The binder covers a patch of a Flavobacteriales peptidase C39 domain-containing protein where a helix, carrying exposed leucines among charged side chains, lies beside a strand and its adjoining loops.

Target sequence: MIAQERSMSCVAACVRQYCKDLGISNILSEKKIFEIVGIKNLDEGLDELELLRILEDIFKDKEVIASNYFRNVGANFSEIAKDISKEGSWLASIHPLNGQKHAVIVDKIIENKVYIRDPWPIEGIGKGNGVEAIVNLDDFVYSWVKAGANKYKVK

Starting minibinder, 63 residues: GIPPKGSVEYVEYLKARAKEVLKEDNSDKAAIYFYALYKSLKNYFGYTDEEAEEFIKELKKEN

All structures and binding effects here are computed, not measured.

## Round 1: Ala31Ser

Ala31, in the binder's second helix, rests against target Asn68. Predicted binding improves after Ala31Ser, making this the current lead. Serine keeps the contact and adds a hydrogen bond to the Asn68 backbone, probably anchoring the helix with little added bulk.

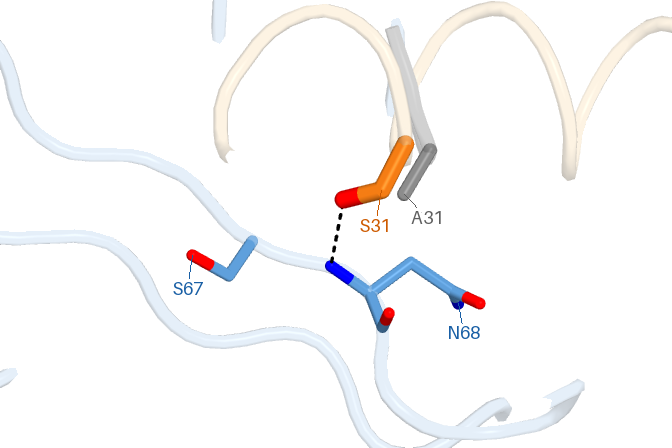
Ala31Ser beside target Ser67 and Asn68, with the old side chain gray, the new one orange and target residues blue. Dashes in these pictures mark polar contacts in a single prediction; some don't hold up in repeat predictions, and the text doesn't count them.

## Round 2: Lys29Arg/Ser31Leu

Binder Lys29 touches target Leu52, pairs with Glu56 and shares a backbone hydrogen bond with Ala66; Ser31 bonds to target Asn68. With both edits, the target is expected to be held more weakly, so the current lead stands. No reliable pose emerges to show which edit is responsible.

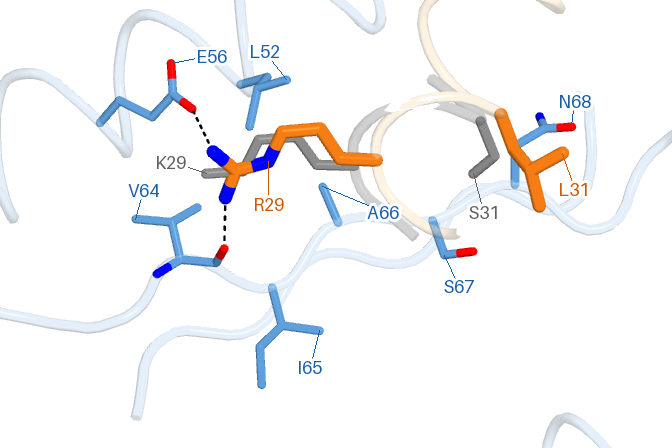
Lys29Arg/Ser31Leu near target Leu52, Glu56, Ala66 and Asn68.

## Round 3: Leu14Thr

Leu14, in the binder's first helix, only grazes target Leu49. Computed against the current lead, Leu14Thr is positive for binding and is kept. Threonine settles against Leu49, and binder Ile2 gains contact with target Val37, Glu50 and Arg53. The shorter side chain may let this region sit closer.

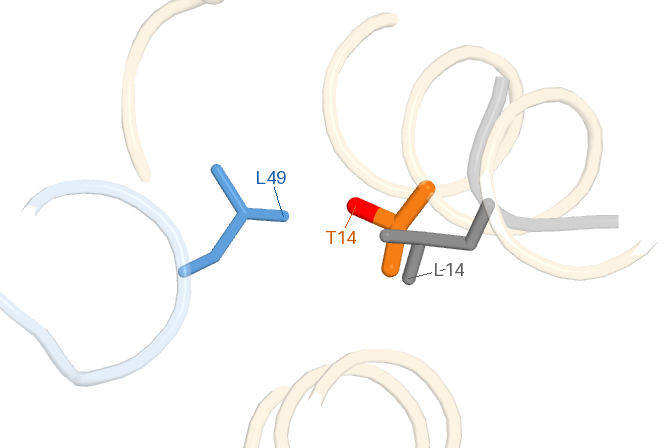
Leu14Thr beside target Leu49.

## Round 4: Tyr33Lys

Tyr33, in the binder's second helix, covers target Leu49 and Leu52. The sequence containing Tyr33Lys is predicted to bind far more loosely and is dropped. Its placement is uncertain, but a charged side chain is probably a poor substitute for a ring over two leucines.

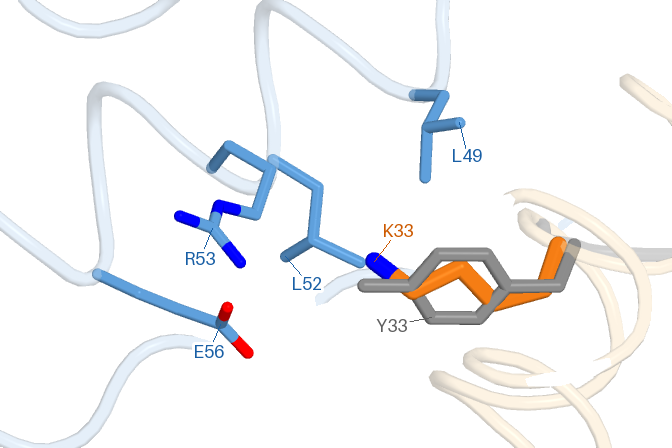
Tyr33Lys near target Leu49, Leu52, Arg53 and Glu56.

## Round 5: Tyr10Arg

Tyr10, in the binder's first helix, hydrogen-bonds to target Asp47 and touches Leu49. The modelled outcome is improved engagement, and Tyr10Arg joins the current lead. Arginine forms salt bridges with target Asp47 and Glu50, suggesting that positive charge suits this acidic pair.

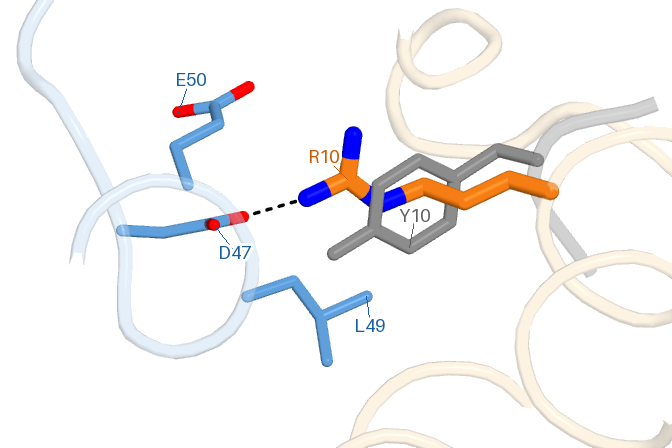
Tyr10Arg near target Asp47, Leu49 and Glu50.

## Round 6: Lys29Phe/Phe34Met

Binder Lys29 pairs with target Glu56 and bonds to the Val64 and Ala66 backbones; Phe34 brushes target Arg71. Predicted binding falls sharply after these edits, and neither is kept. Phe29 lies along target Val64, Ile65 and Ala66, while Met34 finds no lasting partner. Losing lysine's polar bonds is a plausible cause, though the edits are not separated.

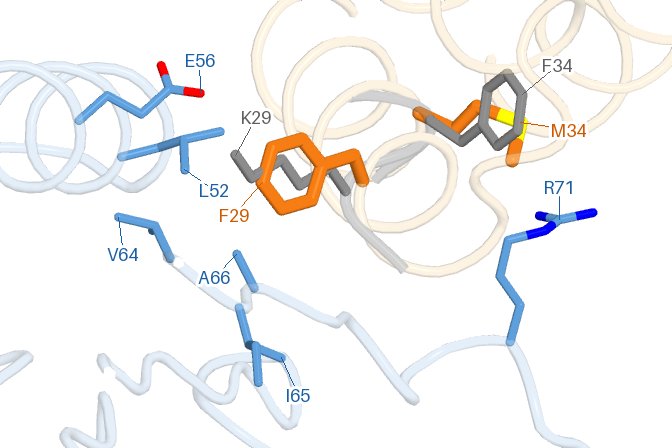
Lys29Phe/Phe34Met near target Glu56, Val64, Ala66 and Arg71.

## Round 7: Asp28Phe/Ala36Gln/Ile56Gly

Binder Asp28 hydrogen-bonds to target Ser67, Ala36 sits against target Glu48 and Leu49, and Ile56, in the third helix, touches target Arg71. Should these edits be adopted, a far weaker hold is expected, so they are set aside. Phe28 touches Ser67 without the bond, Gln36 trades Glu48 for a bond to target Asp47, and Gly56 loses Arg71. Glycine may also loosen its helix; any of the three could contribute.

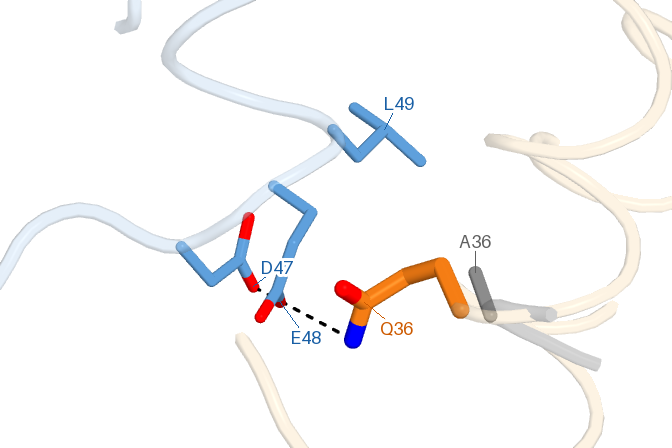
Ala36Gln near target Asp47, Glu48 and Leu49.

## Round 8: Ser31Ile

Binder Ser31 bonds to the backbone of target Asn68. Against the current lead, Ser31Ile computes as strongly negative for binding, and serine stays. Isoleucine touches Asn68 without that bond, and binder Asp28 and Ile32 lose interactions too. The site appears to favor a small polar side chain.

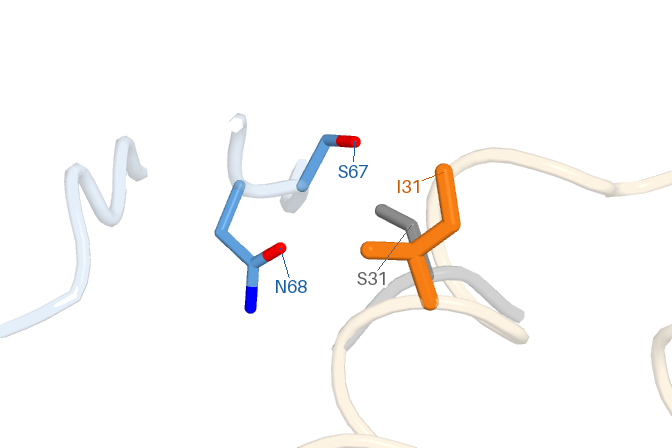
Ser31Ile beside target Ser67 and Asn68.

## Round 9: Tyr13Gln/Tyr33Val/Phe34Gln

Binder Tyr33 covers target Leu49 and Leu52, while Tyr13 and Phe34 skim target Arg53 and Arg71, respectively. The edited sequence is predicted to bind much more loosely and is discarded. Both glutamines remain marginal contacts, and Val33 hardly reaches the leucines. Uncovering them is the likeliest cause, consistent with Tyr33Lys, though it is not isolated here.

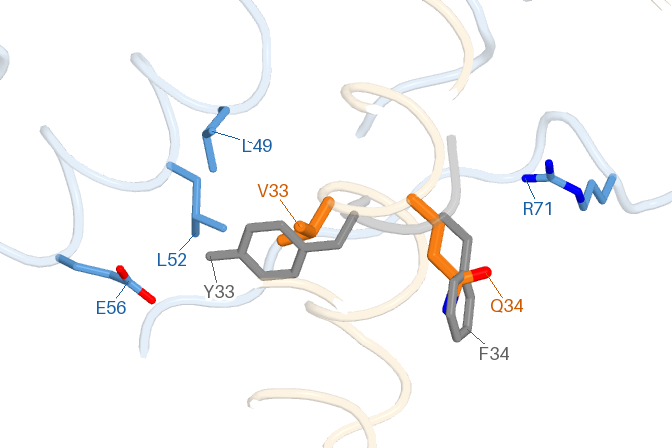
Tyr33Val/Phe34Gln near target Leu49, Leu52 and Arg71.

## Round 10: Lys5His/Arg10Leu/Ser31Gln

Lys5, in the binder's opening loop, bonds to the target's Gly45 backbone and touches Asp47. Binder Arg10 bridges target Asp47 and Glu50, and Ser31 bonds to target Asn68. The modelled result is a large loss of engagement, leaving the current lead in place. His5 hydrogen-bonds to Glu50, Leu10 loses both salt bridges, and Gln31 bonds to Asn68 through its own backbone. Reduced positive charge and extra bulk at position 31 may both matter.

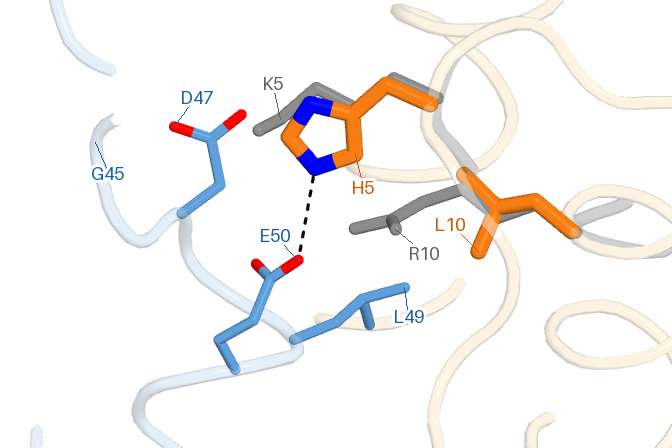
Lys5His/Arg10Leu near target Gly45, Asp47, Leu49 and Glu50.

## Round 11: Asp28Gln

Asp28, in the binder's second helix, touches and hydrogen-bonds to target Ser67. Predicted binding is about unchanged after Asp28Gln, and aspartate stays. Glutamine also bonds to Ser67, suggesting that the negative charge is dispensable.

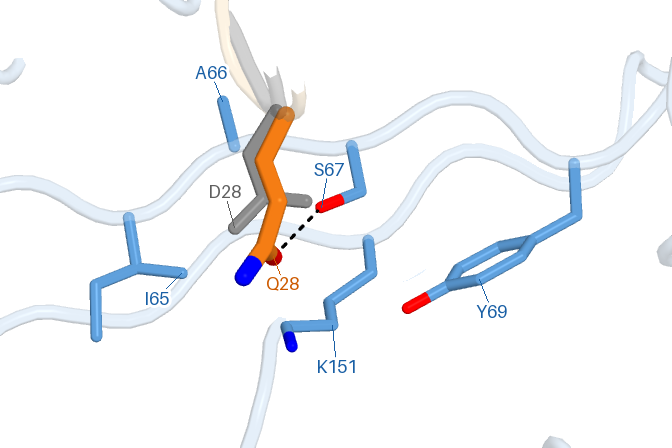
Asp28Gln near target Ala66, Ser67 and Lys151.

## Round 12: Ile2Phe/Ser7Thr/Val21Leu

Ile2, in the binder's opening loop, lies against target Leu49, Glu50 and Arg53; binder Ser7 and Val21 make no consistent contact. With these edits the target is expected to be held more tightly, and all three carry forward. Phe2 keeps those partners and reaches target Val37, while Thr7 and Leu21 stay off the interface. The ring's wider coverage could explain the gain, although the other edits may act through the fold.

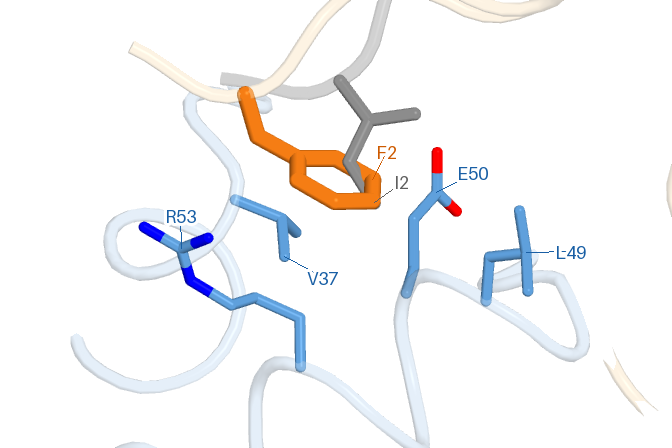
Ile2Phe near target Val37, Leu49, Glu50 and Arg53.

## Round 13: Tyr35Glu/Ile56Phe

Tyr35, in the binder's second helix, nestles among target Glu48, Asn68, Phe70 and Gly148; binder Ile56 touches target Arg71. The computed comparison with the current lead is heavily negative, and the pair is rejected. Glu35 hydrogen-bonds to target Asn68 and Asn150 but brings negative charge close to Glu48, while Phe56 loses Arg71. Repulsion and lost packing probably outweigh the new bonds.

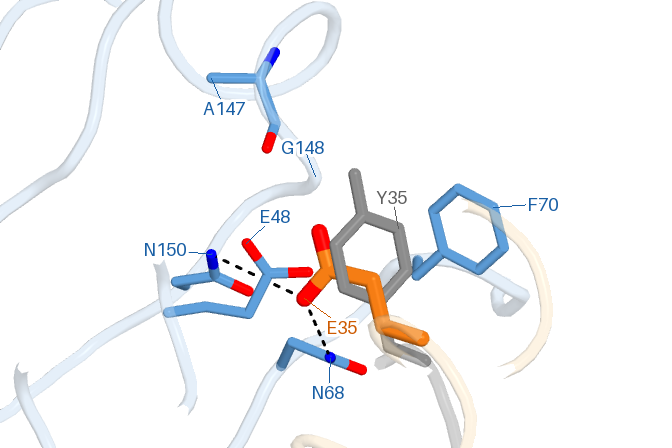
Tyr35Glu among target Glu48, Asn68, Phe70 and Asn150.

## Round 14: Phe2His/Tyr35Leu

Binder Phe2 spans target Val37, Leu49, Glu50 and Arg53, and Tyr35 sits between target Glu48 and Phe70. This sequence is predicted to bind far more loosely and is not kept. His2 retains its partners and adds a backbone bond to Val37; Leu35 loses Glu48. These modest contact changes do not fully explain the drop, though both replacements offer less nonpolar or aromatic surface.

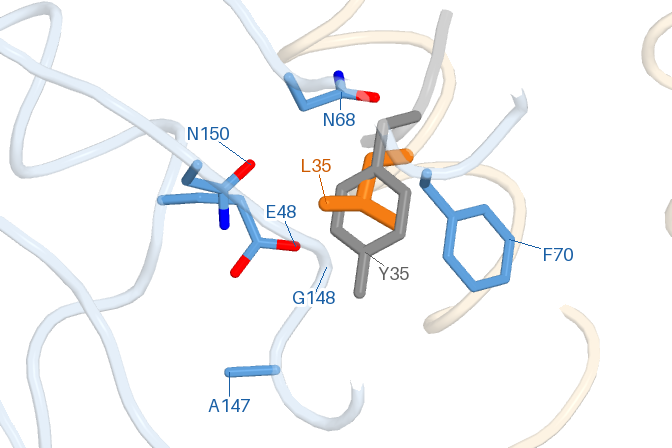
Tyr35Leu among target Glu48, Asn68, Phe70 and Gly148.

## Round 15: Tyr38Gly/Phe55Val

Tyr38, in the binder's second helix, lightly meets target Phe70, and Phe55, in its third, has no regular target partner. The modelled outcome is better engagement, and both edits enter the current lead. Gly38 only grazes target Arg71, and Val55 remains off the interface. Elsewhere, binder Tyr13 gains a hydrogen bond to target Arg53, and binder Lys39 leans on target Glu48. The edited residues' contacts do not explain the gain, which may be indirect.

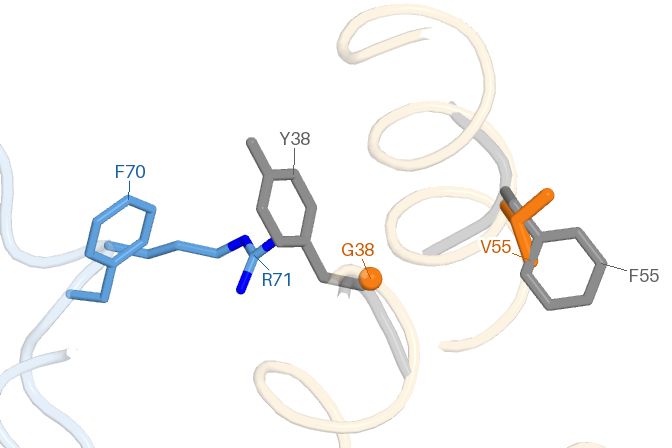
Tyr38Gly/Phe55Val with target Phe70 and Arg71.

## Round 16: Ala36Val

Binder Ala36 sits against target Glu48 and Leu49. Adopting Ala36Val is expected to weaken the hold, so alanine stays. Valine touches the same residues, but the interactions just gained by binder Tyr13 and Lys39 disappear. Its extra bulk may nudge the helix outward.

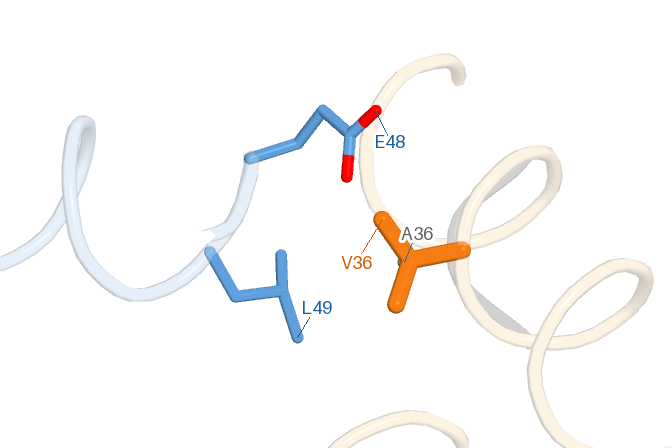
Ala36Val beside target Glu48 and Leu49.

## What the predictions favor

The best design comes from round 15 and is predicted to bind far better than the start. It carries Ile2Phe/Ser7Thr/Tyr10Arg/Leu14Thr/Val21Leu/Ala31Ser/Tyr38Gly/Phe55Val.

Final sequence: GFPPKGTVERVEYTKARAKELLKEDNSDKASIYFYALGKSLKNYFGYTDEEAEEVIKELKKEN

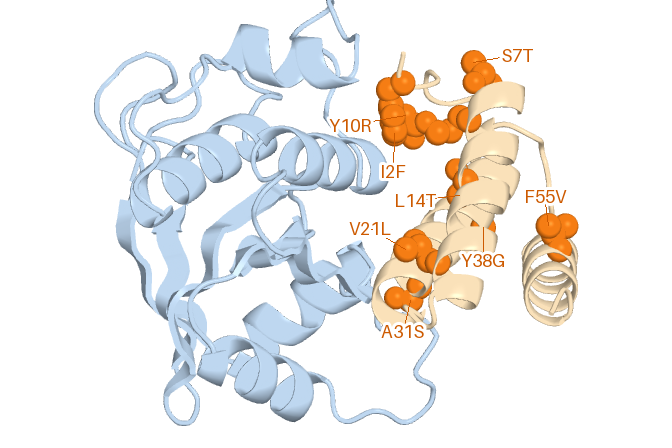
The final complex, with the target pale blue, the binder pale orange and side chains that differ from the start as orange spheres.

The binder's second helix carries most of the interface. The predictions favor aromatic side chains at 33, over target Leu49 and Leu52, and probably at 35, beside target Glu48 and Phe70. They favor small residues at the close approaches: serine at 31 for the target's Asn68 backbone, and alanine at 36. Binder Ile32, never edited, lies along the target strand, and Lys29 pairs with target Glu56.

Outside that helix, the predictions favor arginine at 10 for target Asp47 and Glu50, threonine at 14 against target Leu49 and, less certainly, phenylalanine at 2. They disfavor bulk at 31 or 36 and lysine at 33. On the evidence of combined edits only, they also disfavor replacing Lys29 or placing an acid at 35, next to target Glu48.